A nanobody against a halobacterial universal stress protein

The nanobody covers an exposed strand of a universal stress protein from Halobacteria, along with neighboring loops and helices, where hydrophobic side chains lie among many acidic ones. All structures and binding outcomes here are computed predictions, untested by experiment.

Target sequence: MQYLVAVDGSESSMDALRYAVEQAAATGAEVTAVSVVVPEQFFTGGDDPPASYAAAADELVAEDVEDAEEEAQEVLDEAAEIGEKTGVEVETGLLYGEPVEVLSEFAADEDYDAIFVGHRGHSERYEGLVGSTAKEIVGRATVPVTVVR

Starting nanobody: QVQLQESGGGLVQPGGSLRLSCAASGFPFRFYPMSWVRQAPGEGREWVSGIRPGGGSTDYADSVKGRFTIARDNVKNTLYLLMDSLKSDDTAVYYCAKAIFYNESTRRYPYDSWGQGTQVTVSS

Here is the predicted structure of the unmutated complex.
Amino acid sequence: MQYLVAVDGSESSMDALRYAVEQAAATGAEVTAVSVVVPEQFFTGGDDPPASYAAAADELVAEDVEDAEEEAQEVLDEAAEIGEKTGVEVETGLLYGEPVEVLSEFAADEDYDAIFVGHRGHSERYEGLVGSTAKEIVGRATVPVTVVR
Amino acid sequence: QVQLQESGGGLVQPGGSLRLSCAASGFPFRFYPMSWVRQAPGEGREWVSGIRPGGGSTDYADSVKGRFTIARDNVKNTLYLLMDSLKSDDTAVYYCAKAIFYNESTRRYPYDSWGQGTQVTVSS
């Protein structure tokens, strides 16, 4: 059995990882923690003027990719430590693309038995609601999804 | 739509060098890890090399390490494979591949899309 966990550094996502690791300890499953590096075109929203955004984006995008990978690696190092503390092997990796699409497709293509996600990501508002990303993963995935509160 | 077009293959003598190119379009190339994969006649595909989006992190199969160099040009959206000290065992069709995952634990680049390939033939 293989479990896929999406982590983004939020407490909700790290709680999802802890829960997945607890389940894996009971079932003997392997755990893969992934952090999604999102290409800039999926984040370019709002009303920013092209000229000012383009100049900042050109410099920031080059450094932002390496910075985004570095930030993701810090989250993944923390995920690996959780695995070490519990004796569950946690593989770590970077996924690249739009989060809902790549998580759903990767889980199916690599024959994962379940996806674990936090109920909210870094930028989403609270109120006990499931965030839009988690809802979309539930609607898109072809494998079981566990949304951890 | 992802499009990958390899070029630069050909016939070369043992000990020779080649430079393969792969023109990429239909996706934001600079944000994705890329790989070279090869297939010798009658054999399965063998992963050759991978490179992360920033270009500073590269990985090689043991069979080519020290002889091949992977590189990318994120302005021209082009992936390269510089092949030195070619051997007859390097004869294969070489494919450019787009990956969406980098496995940090294994340093592997599973791929989801690839081109039509370019033939490299090493013979005396």

Numbering is sequential along each chain, without an antibody scheme. Initially, the binder's CDR3 residues Ile100, Tyr102 and Glu104 form backbone hydrogen bonds with target Tyr96, Leu94 and Thr92, while CDR1 and CDR2 sit around target Pro39, Val65 and Tyr96. Each mutant is made from and compared with the parent, the best design so far.

Bearing p.Pro53Ala and p.Ile100Leu, the binder is predicted to bind far less strongly. In CDR2, the smaller Ala53 keeps target Tyr96 but loses Val65 and Glu69. Leu100 trades the backbone bond to target Tyr96 for contact with Phe106 and Glu110, and the binder shifts, shedding some CDR1 packing.

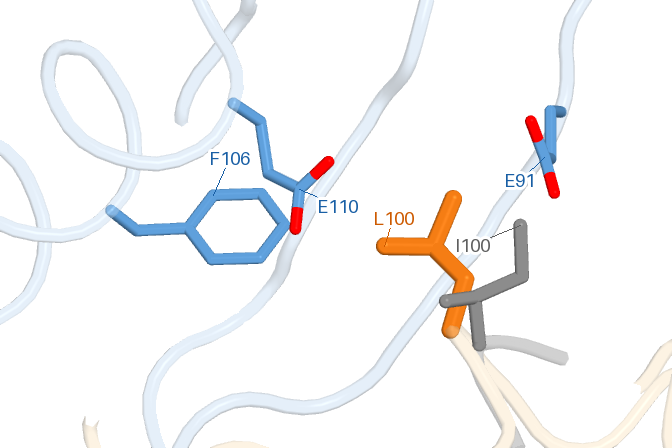
Mutation p.Ile100Leu near target Phe106 and Glu110, with the old side chain gray, the new orange and target residues blue. Each close-up shows one of several predicted models, with close polar atoms joined by dashes; some don't hold up in repeat predictions, and the text doesn't count them.

Carrying p.Pro28Asn and p.Thr106Tyr, the binder is expected to attach about as firmly as the parent, which is retained. It sits differently, with CDR1 residue 28 leaving target Gln41 to hydrogen-bond with Asp109. CDR3 residue 106 gives up only a glancing contact with target Glu91.

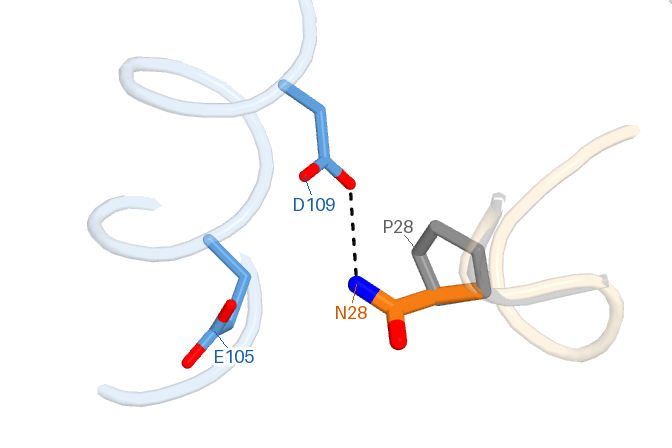
Mutation p.Pro28Asn with target Glu105 and Asp109.

The computed binding call for p.Pro33Val with p.Tyr102His is a large loss. In the parent, Pro33 rests against target Tyr96 and Tyr102 pairs with the backbone of target Leu94. The mutant cannot be placed reliably, so its contacts offer no explanation.

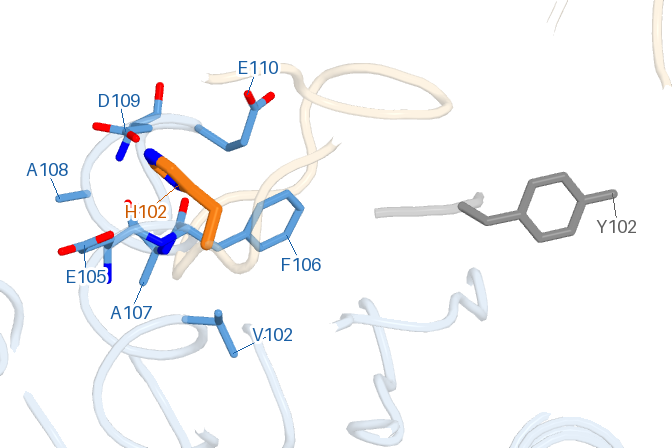
Mutation p.Tyr102His overlaid on the parent's pose, with target Glu105, Phe106 and Asp109.

The model suggests that p.Tyr32Met with p.Phe101Leu leaves affinity far lower. The parent's Tyr32 lies against target Pro39 and Tyr96, and its Phe101 covers a hydrophobic patch of target Val34, Gly93, Leu94, Leu95 and Phe106. Removing both rings plausibly weakens that packing, though no dependable structure emerges.

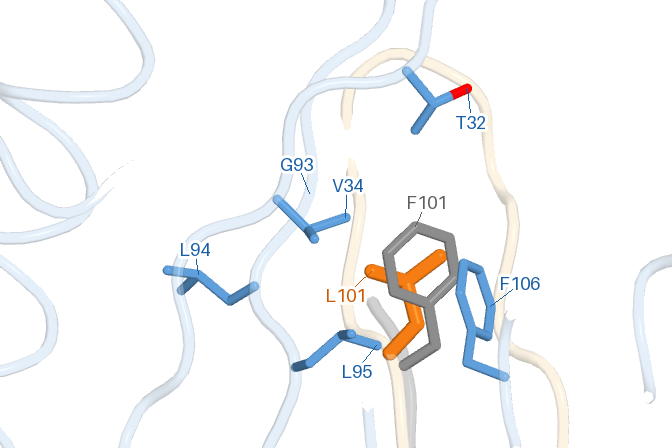
Mutation p.Phe101Leu with target Val34, Leu95 and Phe106.

Computationally, the binder carrying p.Phe101Pro and p.Tyr102Leu compares very unfavorably with the parent. Its placement is uncertain. Proline removes the aromatic ring and may distort the backbone beside the bond to target Leu94.

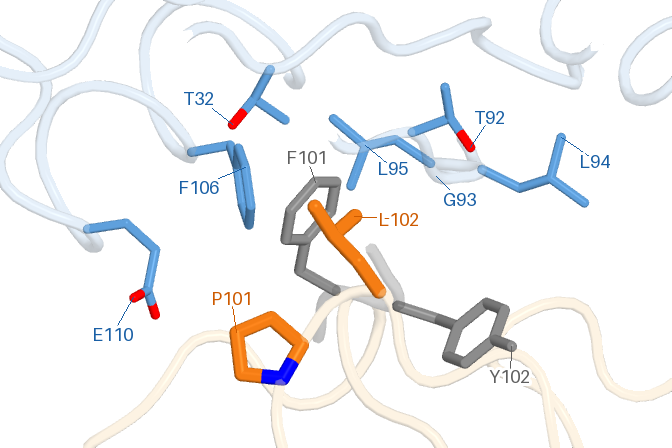
Mutations p.Phe101Pro and p.Tyr102Leu with target Leu94, Leu95 and Phe106.

With p.Arg30Lys and p.Phe101Leu, predicted binding is much weaker. The binder adopts another orientation, and its residue 30 switches salt-bridge partner from target Glu40 to Glu105. Leu101 reaches only Gly93 and Phe106 of the target patch, suggesting that it fills the space less well than phenylalanine.

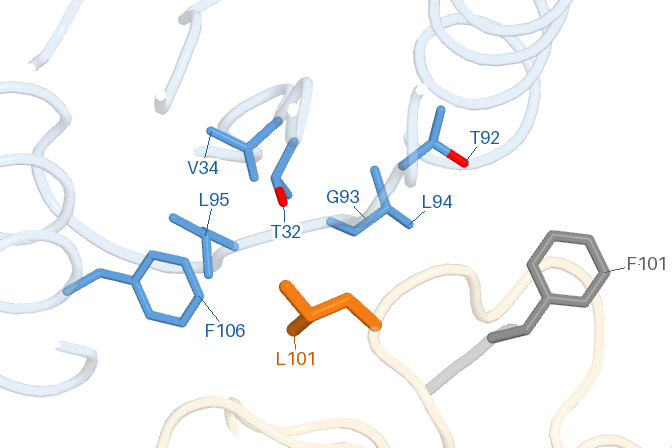
Mutation p.Phe101Leu with target Val34, Gly93 and Phe106.

Carrying p.Phe101Tyr and p.Tyr102Phe, the binder is expected to attach far less firmly. The pair effectively moves a hydroxyl onto the ring that faces the hydrophobic patch. Burying it could be costly, but there is no trustworthy pose to confirm this.

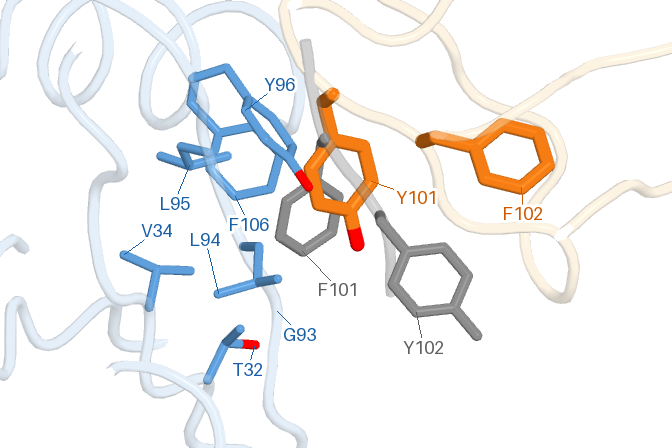
Mutations p.Phe101Tyr and p.Tyr102Phe with target Val34, Leu94 and Phe106.

For p.Phe31Lys with p.Phe101Tyr, the predicted result is a loss. In CDR1, Phe31 contacts target Pro39, Glu40, Val61 and Val65, whereas Lys31 only grazes Glu40 and Tyr96 despite its complementary charge. Tyr101 keeps the patch except for target Leu95, and binder Pro28 leaves target Gln41.

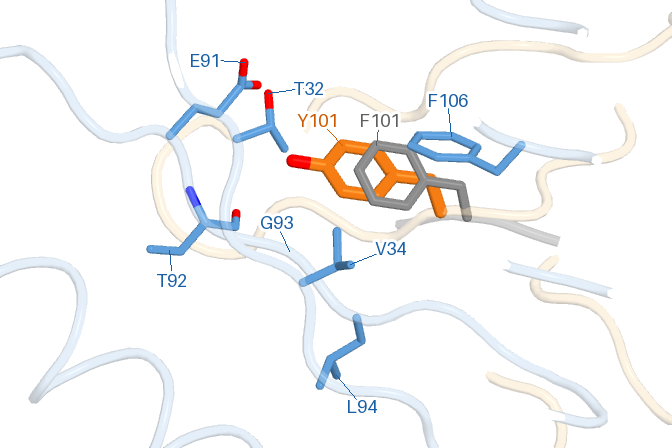
Mutation p.Phe101Tyr with target Val34, Gly93, Leu94 and Phe106.

The model puts affinity far lower after p.Arg52Ile and p.Phe101Tyr. In CDR2, Ile52 settles against target Val65 and Tyr96, where arginine only brushes Glu69, Leu94 and Tyr96. Tyr101 loses target Val34 and Leu94, again suggesting that the patch accommodates a hydroxyl poorly.

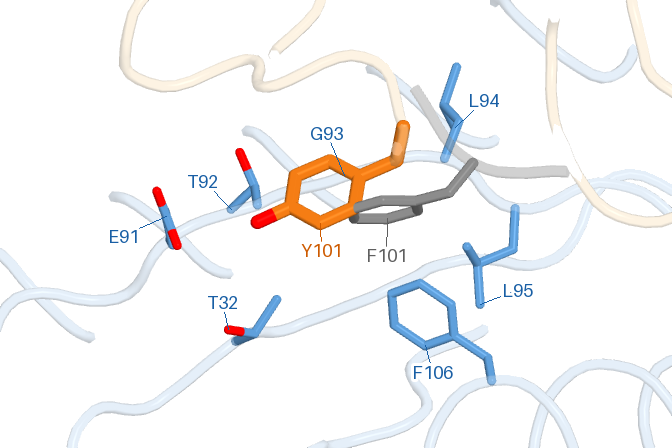
Mutation p.Phe101Tyr with target Gly93, Leu95 and Phe106.

In the computation, the mutant with p.Asn103Pro and p.Thr106His binds much less favorably than the parent. Proline cannot replace the hydrogen bond from binder Asn103 to target Glu91. Neither new residue holds a stable contact, and the binder sits differently.

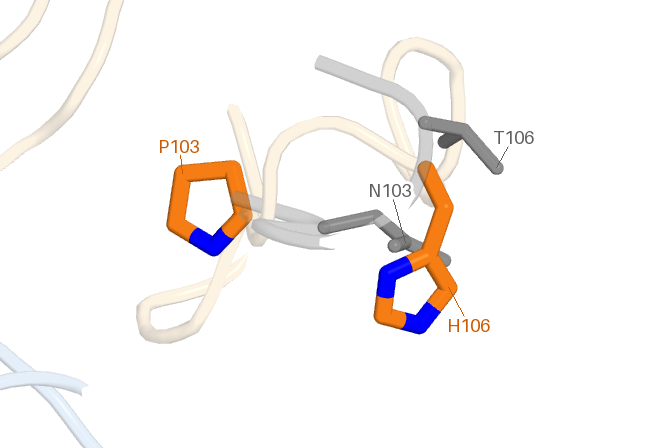
Mutations p.Asn103Pro and p.Thr106His, with no target residue near enough to draw.

Bearing p.Pro28Ser and p.Phe31Tyr, the binder is predicted to bind less strongly. Both positions leave the region around target Pro39 as the pose changes. Ser28 hydrogen-bonds to target Glu105 and Asp109, while Tyr31 bonds to target Glu101 and leans on Val102 and Glu105. These contacts apparently do not make up for the original arrangement.

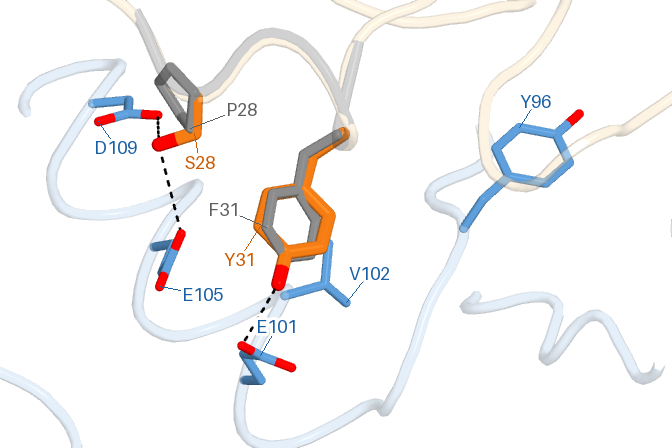
Mutations p.Pro28Ser and p.Phe31Tyr with target Glu101, Glu105 and Asp109.

With p.Phe101Val and p.Tyr102Ile, attachment is expected to be far less firm. No reliable complex is obtained. Both branched side chains generally suit strands, but valine is probably too short to cover the patch between target Val34 and Phe106.

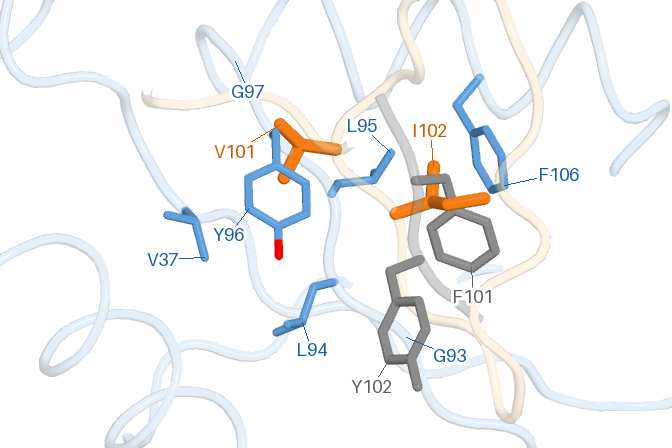
Mutations p.Phe101Val and p.Tyr102Ile overlaid on the parent's pose, with target Leu94, Leu95 and Phe106.

The computed call for p.Tyr32Met with p.Tyr102Asp is a loss. Asp102 preserves the backbone bond to target Leu94, which therefore needs no tyrosine. Met32 keeps target Tyr96 but loses Pro39, and a shift separates binder Pro28, Pro53 and Phe101 from target Gln41, Glu69 and Leu94, respectively.

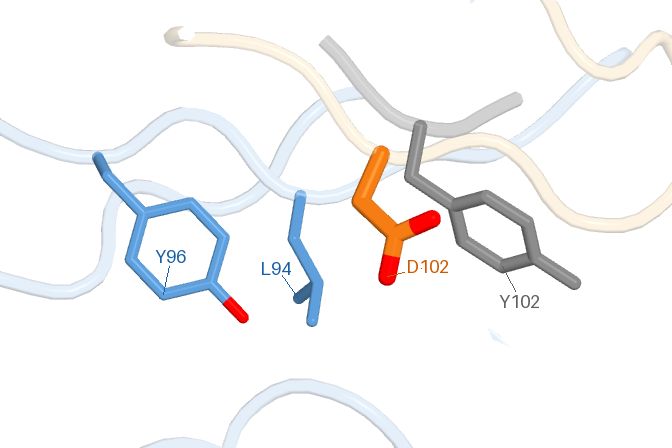
Mutation p.Tyr102Asp with target Leu94 and Tyr96.

The model suggests that p.Phe31Asp with p.Tyr32Phe leaves affinity higher than before, and this mutant becomes the parent. Phe32 keeps a ring against target Pro39 and Tyr96. Asp31 retains packing only on target Pro39 but hydrogen-bonds to the Glu40 backbone, which may offset the nearness of their negative charges. Binder Glu104 gains a hydrogen bond to target Thr92 while approaching the like-charged Asp77.

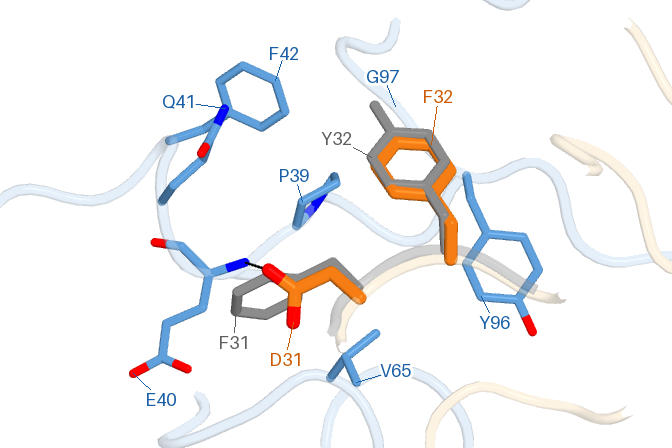
Mutations p.Phe31Asp and p.Tyr32Phe with target Pro39, Glu40 and Tyr96.

Computationally, the binder carrying p.Asp31Val and p.Pro53Trp fares far worse than this new parent. Val31 touches target Pro39 and Val65 but forfeits the bond to Glu40. Bulky Trp53 keeps target Val65 and exchanges Glu69 and Tyr96 for Glu66. Binder Glu104 also loses its hydrogen bond to target Gln73 and its backbone pairing with Thr92.

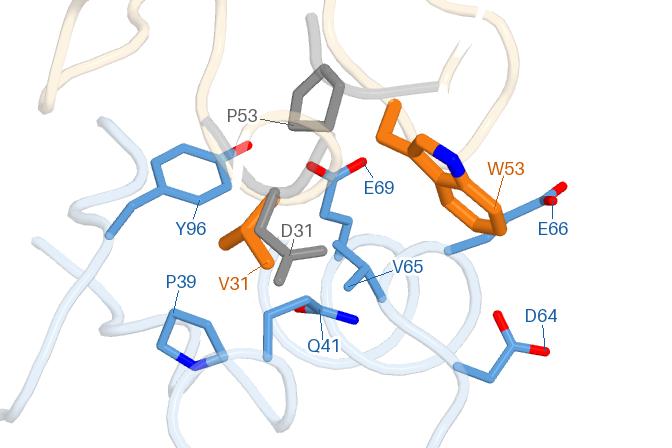
Mutations p.Asp31Val and p.Pro53Trp with target Pro39, Val65 and Glu66.

Bearing p.Pro53Leu and p.Asn103Tyr, the binder is modelled as binding far less strongly. Leu53 keeps proline's partners, but Tyr103 merely rests against target Glu91 where asparagine forms a hydrogen bond. Binder Ser105 loses its hold on target Glu91 and Thr92, so the visible damage lies in CDR3, although either mutation could contribute.

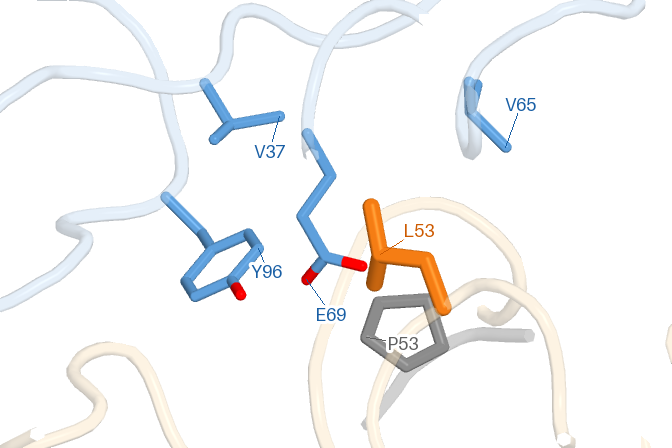
Mutation p.Pro53Leu with target Val65, Glu69 and Tyr96.

Carrying p.Phe101Trp and p.Ser105Asn, the binder is expected to attach less firmly. Trp101 gains target Thr32 and loses Leu94. Asn105 has no lasting contact, and both it and binder Glu104 lose backbone pairing with target Thr92. New contacts from binder Asn103 to target Thr92 and binder Pro110 to target Phe106 seem insufficient to compensate.

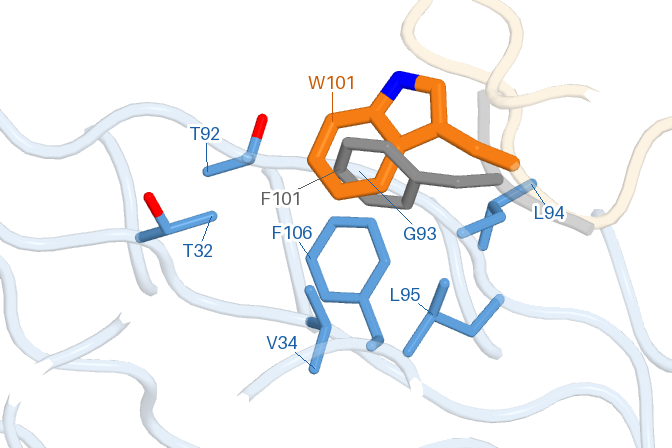
Mutation p.Phe101Trp with target Thr32, Val34 and Phe106.

The predicted binding call for p.Ile100Val with p.Pro110Ala is a large gain, and both CDR3 mutations are kept. Val100 preserves the backbone bond to target Tyr96, and Ala110 skims target Phe106 and Glu110 where proline has no stable contact. Elsewhere, binder Arg52 and Arg108 gain salt bridges to target Glu69 and Glu91, and binder Asn103 bonds to the target Thr92 backbone. Binder Glu104 leaves target Asp77 and Gln73, and Phe101 loses target Leu94. The smaller residues may let the loop settle with better charge pairing.

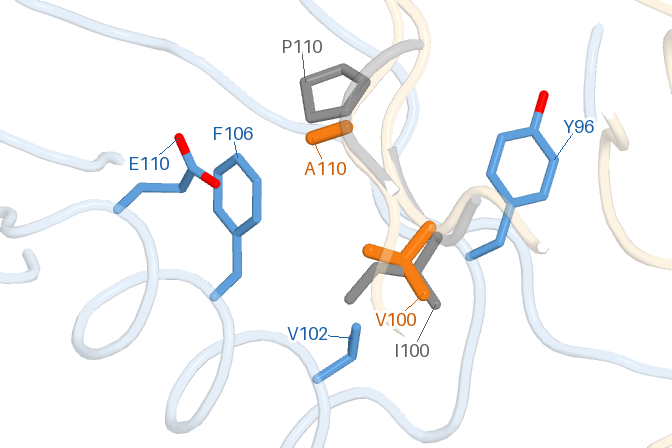
Mutations p.Ile100Val and p.Pro110Ala with target Tyr96, Phe106 and Glu110.

The best design overall combines p.Phe31Asp, p.Tyr32Phe, p.Ile100Val and p.Pro110Ala. It is predicted to bind far better than the starting nanobody, with a confidently modelled interface.

Final nanobody: QVQLQESGGGLVQPGGSLRLSCAASGFPFRDFPMSWVRQAPGEGREWVSGIRPGGGSTDYADSVKGRFTIARDNVKNTLYLLMDSLKSDDTAVYYCAKAVFYNESTRRYAYDSWGQGTQVTVSS

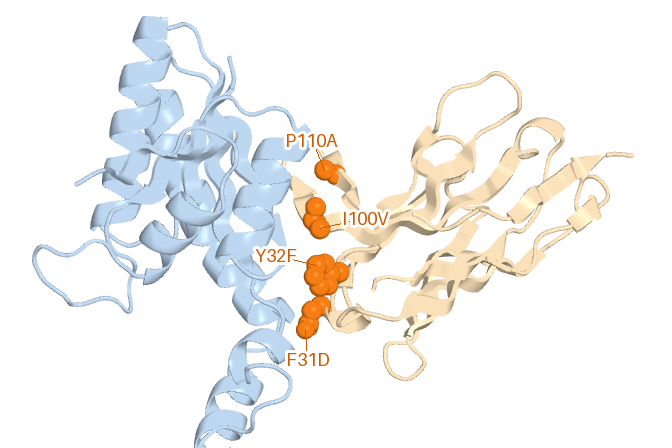
The final complex, with the target pale blue, the binder pale orange and side chains that differ from the start as orange spheres.

The predictions favor a CDR3 that pairs its backbone with target Leu94 and Tyr96 and sets phenylalanine at binder position 101 on the hydrophobic patch. Around it, they favor Val100 together with Ala110, a retained Tyr102, and Asn103 as a hydrogen-bond donor to target Glu91. In the binder's other loops, the preferred combination is Asp31 bonding to the target backbone, aromatic Phe32, and compact prolines at 33 and 53 against target Tyr96. Binder arginines 52 and 108 complement the acidic surroundings.

Because the mutations come in pairs, each single-position preference is an inference. On that basis, the predictions argue against smaller, larger or hydroxyl-bearing replacements for binder Phe101, against removing the ring at 32 or the proline at 53, and against changes that pull CDR3 away from target Glu91 and Thr92.